Mutations in a nanobody against a STAS domain-containing protein from Dactylosporangium

The target was a STAS domain-containing protein from Dactylosporangium, and the binder was a nanobody (VHH) of 123 residues. Both are numbered sequentially along the chains given here.

Target sequence: MTAERAPQEPATPTAASPAGHVEVLVTERLDVASVRRCQAMLAHALSRHPARLIVDLSRCSGIDATGIGVLLDAHRALWRQGSRLTLRAVPPEVWRMFVLARVDHVFDVVAQESAAAVPPQAG
Starting nanobody sequence: QVQLQESGGGLVQAGGSLRLSCTASGRTSSINHMGWFRQAPGKEREFVATVSLFFDYADYADSVKGRFTISRDNAKNTVYLQMNSLKPEDTAVYYCAALDFALDYSPEEAKYWGQGTQVTVSS

Folding the sequences together gives this model.
Amino acid sequence: MTAERAPQEPATPTAASPAGHVEVLVTERLDVASVRRCQAMLAHALSRHPARLIVDLSRCSGIDATGIGVLLDAHRALWRQGSRLTLRAVPPEVWRMFVLARVDHVFDVVAQESAAAVPPQAG
Amino acid sequence: QVQLQESGGGLVQAGGSLRLSCTASGRTSSINHMGWFRQAPGKEREFVATVSLFFDYADYADSVKGRFTISRDNAKNTVYLQMNSLKPEDTAVYYCAALDFALDYSPEEAKYWGQGTQVTVSS
């Protein structure tokens, strides 16, 4: 019987993706105080040359201009190598900042996907 | 705040080369890009080249593609502009700029400017 939990590392991509997709979960704010950690994780993901990089923002609690700049640079770097950035599960506070910065039309944005299907409950 | 110090300008014959340098100091955590703009007499300041400080991404004005190369040395907080095959129309004051993000590379997006360095290309 194993009760040991694996260590969590924020720089580790969350899933092996078919067809060259890489996924990254952002678990902290994307602002000047914390953005360099997230930038390093994104730069590592870009170095794998994925066909698509999915950045899940469901646990991102906020963003500022520096954080927007990191996402915009990642978007452009991916575009130059023939790849695409997708932002997933953008929280309302982060979306509001995209609108204020006039980048709300730049990013490919998708809703959160279910992590696993929940079986129907038996009556 | 960030201070930008340029060097490397001068007089060169057409077909020649120059290398500009720009060193950033101060609180640089809020900037994501450094690059170069130029202003010829009687003209508006125009974009020349930019490099992401953290991603493998650079961009160039169409007029300099294939002739100019921007690069960075993160250990020295320095970006370089290698200018080859210089033409008289490259004559301008070249300004280093630092940006927290860049959407369209307009001069209004620059957060910090250097003092400028004169490049003069004679026939």

All structures and binding outcomes described here were computed by a structure prediction model; none was measured in an assay. The modelled site lay mainly on helices of the target. It combined an oily patch (L42, A43, L46, V70, L72, A74 and A77) with charged and polar residues, namely R36, Q39, D73, R76 and R80. In the starting nanobody, F55 of CDR2 covered much of the oily patch, while D59 formed a salt bridge with target R80. Y57 lay against R76, A77 and R80. In CDR1, H33 hydrogen-bonded to D73, and N32 bonded to R36 and to the backbone of T66. In CDR3, F101 packed on G69 and L72, and the backbones of A102 and L103 bonded to R76. Each design below was compared with the best found up to that point, called the reference.

The first design carried A to P at position 102 and D to Y at position 104, both in CDR3. All told, this double variant was predicted to bind the target more strongly, and it became the reference. P102 kept the backbone hydrogen bond to target R76, while Y104 made only slight contact with A101. The pose shifted: Y57 gained a hydrogen bond to D73 and F101 reached V35, whereas S30 and N32 lost their bonds to T66. Removing the negative charge of D104 or stiffening the loop with proline may have helped, but the two mutations were not separated.

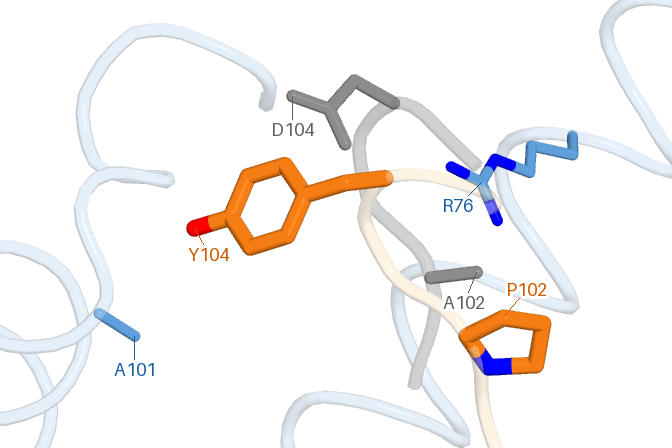
Close-up of A102P and D104Y, with the old side chains in gray, the new ones in orange and target residues R76 and A101 in blue. The close-ups each come from a single predicted structure, whose polar contacts are dashed; the text follows the consensus of the predictions, so the two can differ.

The next design combined F to T at position 55 with D to R at position 59, both in CDR2. Given these mutations, the variant was expected to fall far short of the reference, which was retained. F55 had packed on Q39, L42, A43, L46, D73 and A77 of the target, and D59 had paired with R80. With T55 and R59, the model no longer placed the binder reliably, so no new contacts can be read. A likely reason is that R59 brought a positive charge towards the positive R80, although the loss of the F55 ring may have mattered as much.

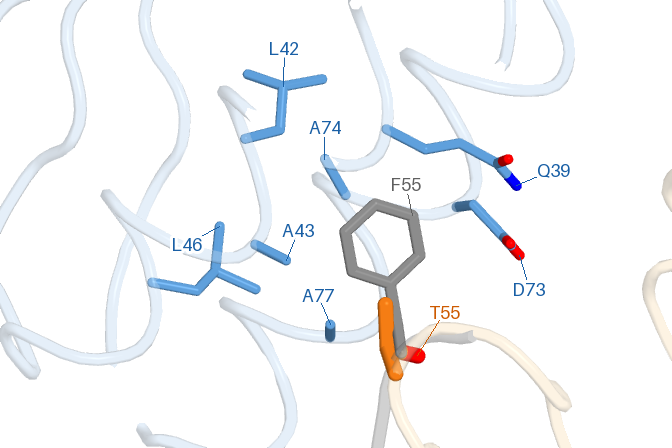
Close-up of F55T, with the variant laid onto the earlier design's pose and target residues Q39, L42, A43, L46, D73, A74 and A77 drawn.

A to H at position 58 was then tried together with D to V at position 59. Versus the reference, this pair was predicted to bind worse, and neither mutation was kept. The backbone of A58 had hydrogen-bonded to target R80, beside the D59 salt bridge. H58 retained only a marginal contact with R80, and V59 had no lasting one. The pose moved, and L103 lost both its packing on L72 and its backbone bond to R76. Valine carries no charge to pair with R80, which probably contributed, but the effect of H58 cannot be separated from it.

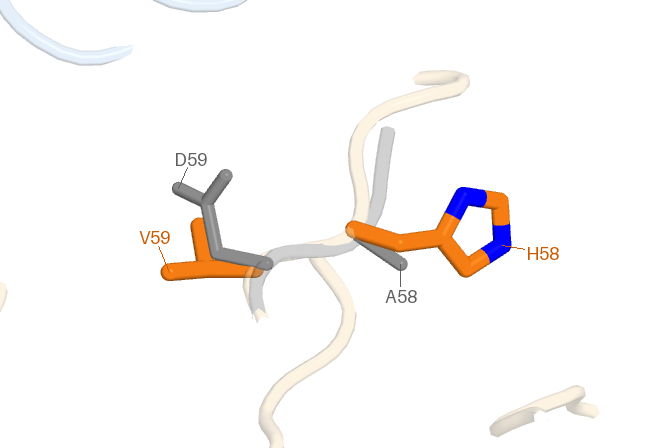
Close-up of D59V and A58H, with the old binder laid onto the new pose and no target residue near enough to be drawn.

In CDR3, the following design carried P to R at position 102 and L to Q at position 103. The pair was predicted to be strongly affinity-reducing, and the reference stood. Both residues had offered backbone hydrogen bonds to target R76, and the L103 side chain had packed on L72. The variant gave no dependable pose. Placing the positive R102 near the positive R76 was plausibly unfavourable, though Q103 also replaced an oily side chain with a polar one.

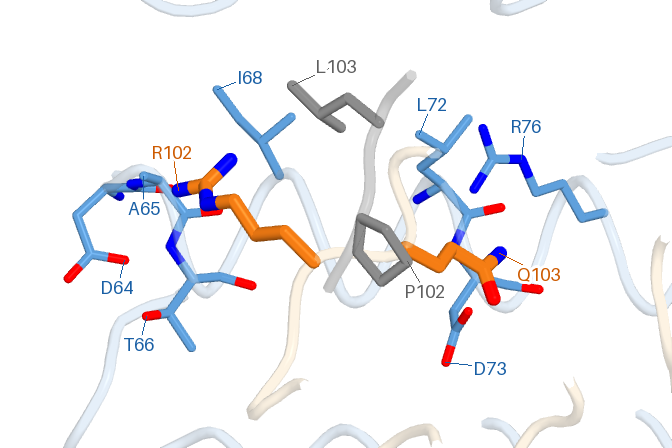
Close-up of L103Q and P102R, with the variant laid onto the earlier design's pose and target residues D64, A65, T66, I68, L72, D73 and R76 drawn.

Three mutations came next: F to T at position 54 in CDR2, with D to V at position 100 and S to T at position 106 in CDR3. All told, the triple variant was predicted to bind the target more strongly, and all three mutations passed into the new reference. F54 had packed on Q39, A40 and A43 of the target; T54 contacted Q39 alone but added a hydrogen bond to it. V100, replacing an aspartate that hardly met the target, packed on A65. Position 106 had no lasting contact before or after. The gain may reflect an oily V100 suiting A65 better than a charged residue, but the mutations were not tested singly.

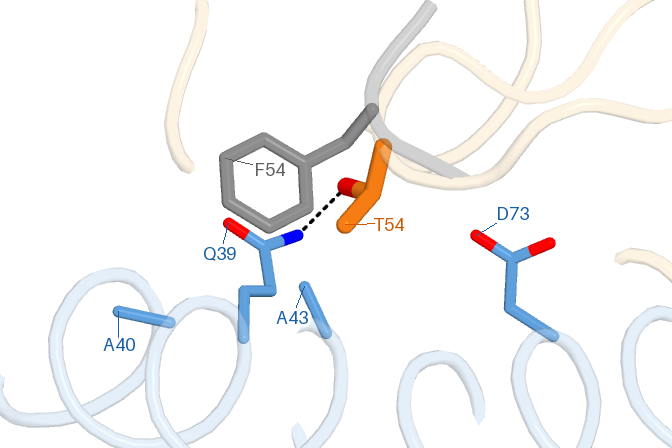
Close-up of F54T, with target residues Q39, A40, A43 and D73 drawn.

Y to G at position 104 was examined alone. Given this mutation, the variant was expected to fall short of the reference, so Y104 was retained. Neither residue made a lasting contact with the target. Elsewhere, N32 lost its packing on G69 and V70, and V100 lost its packing on A65. Glycine is small and flexible, so it may have left CDR3 less well ordered, but the contacts at this position do not themselves explain the result.

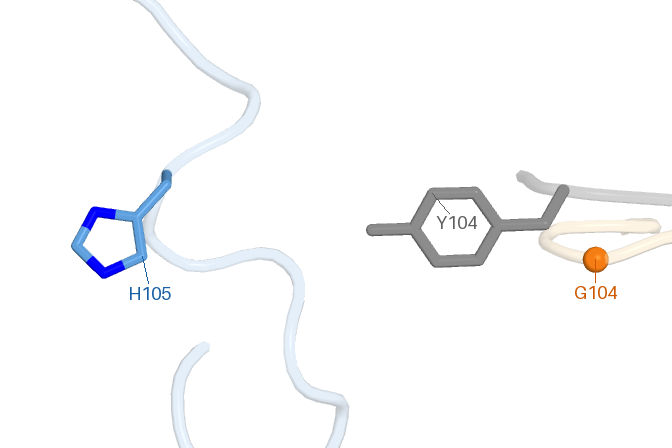
Close-up of Y104G, with target residue H105 drawn.

Position 104 was changed again, from Y to L, together with F to Y at position 55. Versus the reference, this variant was predicted to bind about equally well, and the reference was left unchanged. Y55 kept most of the F55 packing, on A43, L46, D73, A74 and A77, and added a hydrogen bond to the backbone of A43. L104, like Y104, had no lasting contact. Tyrosine retains the aromatic ring of phenylalanine, which probably explains why position 55 accepted it.

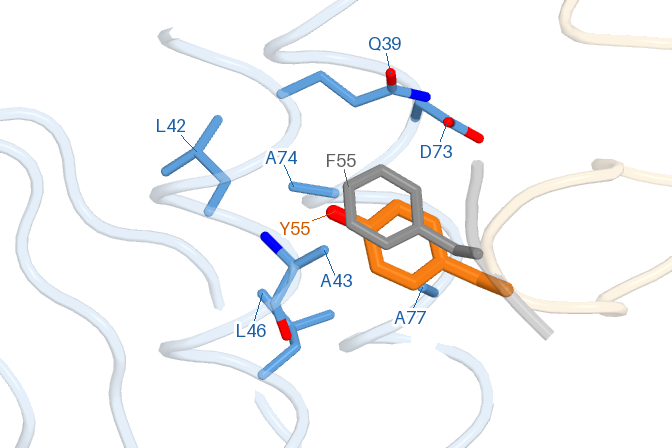
Close-up of F55Y, with target residues Q39, L42, A43, L46, D73, A74 and A77 drawn.

The neighbouring position, 105, was then changed from Y to Q. This mutation was predicted to be strongly affinity-reducing, and it was dropped. Y105 had both packed on target R76 and hydrogen-bonded to it, whereas Q105 scarcely met that residue. Glutamine is polar but has no aromatic ring, and it presumably could not replace the broad contact of tyrosine with the arginine side chain.

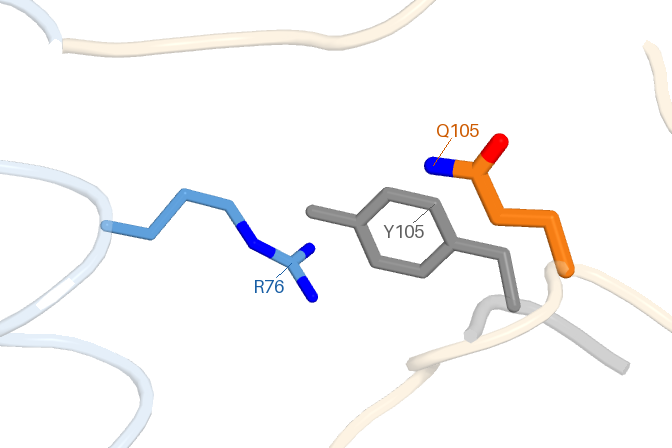
Close-up of Y105Q, with target residue R76 drawn.

S to N at position 30 in CDR1 and S to H at position 52 in CDR2 were introduced together. All told, the double variant was predicted to bind the target far more weakly, and both serines stayed. S30 had lain at the margin of V32 and T66, while S52 had hydrogen-bonded to D73. The variant's placement was too uncertain for its contacts to be interpreted. Both new side chains are larger than serine and may have fitted poorly, but the mutations cannot be told apart.

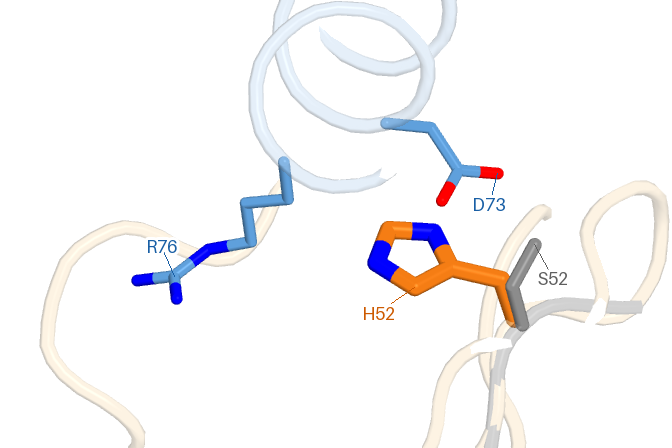
Close-up of S52H, with the variant laid onto the earlier design's pose and target residues D73 and R76 drawn.

Another triple variant carried D to F at position 56, Y to I at position 57 and Y to K at position 105. Given these mutations, it was expected to fall far short of the reference, which again stood. D56 had made no lasting contact. Y57 had hydrogen-bonded to D73 and packed on R76, A77 and R80, and Y105 had held R76. The model lost confidence in the pose. Two aromatic residues were removed from the arginine-rich edge of the site, a likely cause, although F56 may also have contributed.

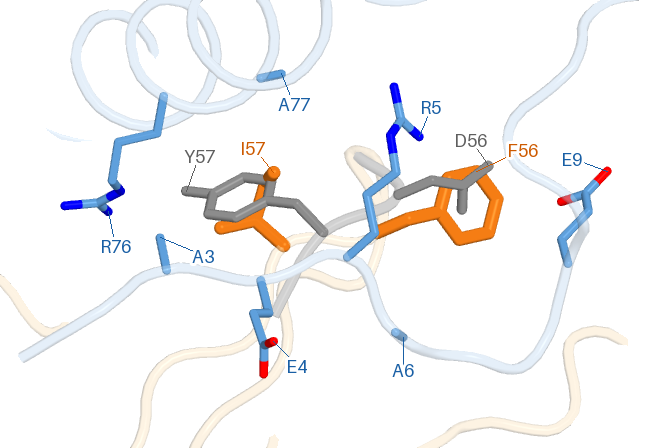
Close-up of Y57I and D56F, with target residues A3, E4, R5, A6, E9, R76 and A77 drawn.

Position 56 was next changed alone, from D to M. Versus the reference, D56M was predicted to bind far worse, and D56 was kept. Neither side chain had a lasting contact with the target. N32 lost its packing on V70, D59 a salt bridge with R76, and P102 its packing on L72. These losses do not clearly account for so large a drop.

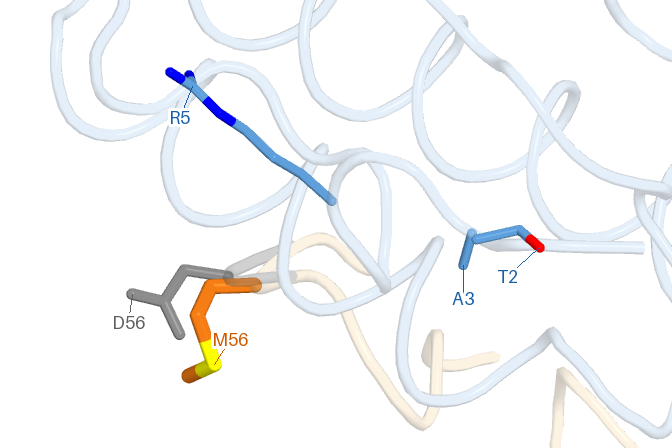
Close-up of D56M, with target residues T2, A3 and R5 drawn.

In CDR1, N to S at position 32 was tested alone. The mutation was predicted to be affinity-enhancing, and S32 was carried into the new reference. N32 had hydrogen-bonded to target Q39 and packed on G69 and V70; S32 made no lasting contact. The pose shifted, H33 packed on D73, and F101 reached V35 and Q39. The smaller serine may have allowed neighbouring residues to settle closer, so that direct contacts were lost at position 32 but gained around it.

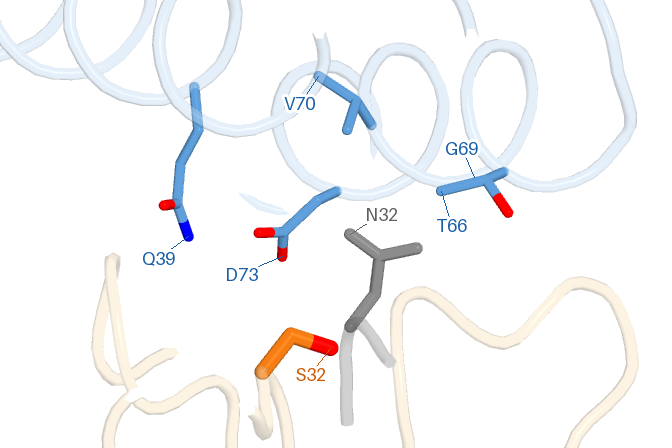
Close-up of N32S, with target residues Q39, T66, G69, V70 and D73 drawn.

A to L at position 58 followed, also alone. All told, the A58L variant was predicted to bind the target far more weakly, and A58 was retained. The backbone hydrogen bond from A58 to R80 was lost, leaving L58 only a glancing contact. H33 also lost its packing on D73, and S52 its hydrogen bond to the same residue. Leucine is much bulkier than alanine and probably forced the loop away from R80.

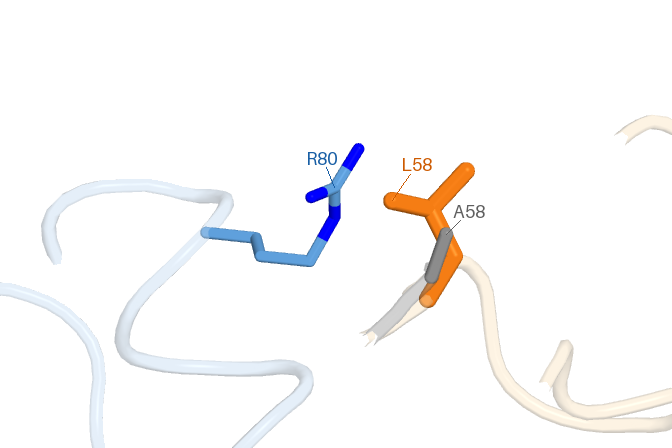
Close-up of A58L, with the old binder laid onto the new pose and target residue R80 drawn.

Three CDR3 mutations were then combined: L to F at position 99, F to T at position 101 and Y to F at position 104. Given these, the variant was expected to fall short of the reference, and none was kept. F101 had packed on V35, R36, Q39, G69 and V70, but T101 reached only G69 and V70. F104 packed on V103, whereas Y104 had hydrogen-bonded to the backbone of A101. Position 99 had no lasting contact in either design. The smaller, non-aromatic T101 probably covered too little of the target, though the other two mutations may have added to the effect.

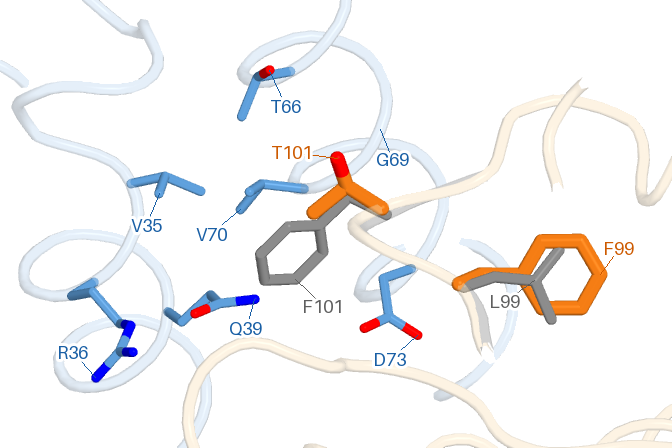
Close-up of F101T and L99F, with target residues V35, R36, Q39, T66, G69, V70 and D73 drawn.

I to Q at position 31 in CDR1 was also examined. Versus the reference, I31Q was predicted to bind about equally well, and I31 was kept. I31 had only grazed target R36, and Q31 had no lasting contact. The position appears to lie at the rim of the interface, where a change in polarity would be expected to matter little.

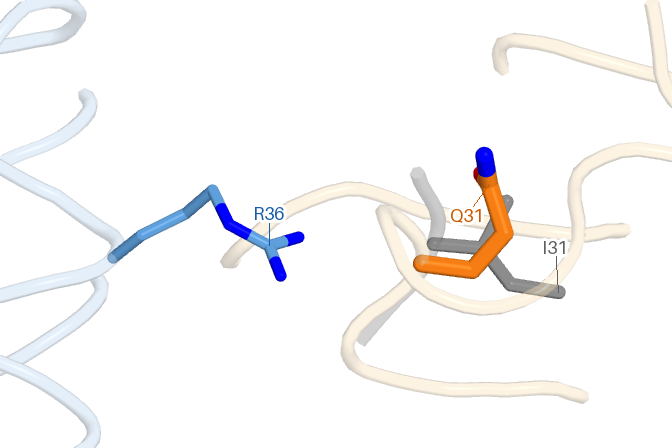
Close-up of I31Q, with target residue R36 drawn.

The best design was therefore the one carrying A102P, D104Y, F54T, D100V, S106T and N32S. It was predicted to bind far more strongly than the starting nanobody, with a confidently modelled interface.

Sequence of the best design: QVQLQESGGGLVQAGGSLRLSCTASGRTSSISHMGWFRQAPGKEREFVATVSLTFDYADYADSVKGRFTISRDNAKNTVYLQMNSLKPEDTAVYYCAALVFPLYYTPEEAKYWGQGTQVTVSS

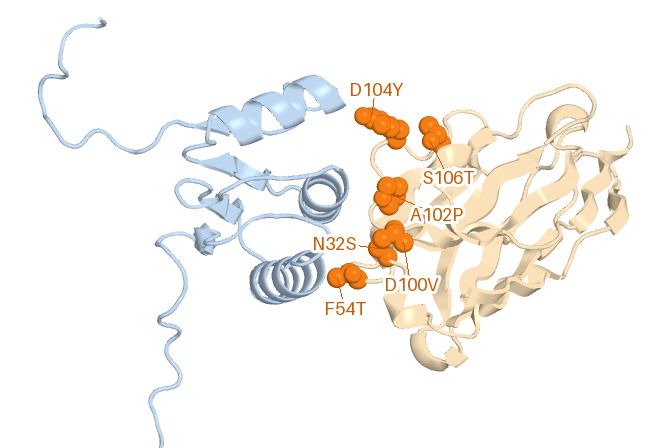
The whole final complex, with the target in pale blue, the binder in pale orange and the side chains that differ from the start as orange spheres.

Taken together, the predictions favor a binder that fills the oily patch with aromatic side chains and meets the charged residues around it with suitable partners. Position 55 should hold an aromatic residue over L42, A43, L46, A74 and A77: tyrosine was tolerated there, while threonine failed in company with D59R. F101 appears to serve a similar role near V35, G69 and V70. Y105 is the clearest requirement in CDR3, since its loss alone was costly, and it suits R76 through both its ring and its hydrogen bond. Y57 probably contributes in the same region, beside D73, R76 and R80.

Position 58 should stay small, so that its backbone can bond to R80. An acidic residue at 59 is favored opposite R80, although it was replaced only alongside other mutations. D56 should also be kept, even though its contacts do not show why. At position 32, serine was preferred to asparagine, a reminder that more contacts at one residue need not mean stronger predicted binding. At 104, tyrosine was favored over glycine, and leucine appeared acceptable. The predictions advise against placing added positive charge near R76 and R80, bulk at position 58, and polar replacements for the aromatic residues that cover the site.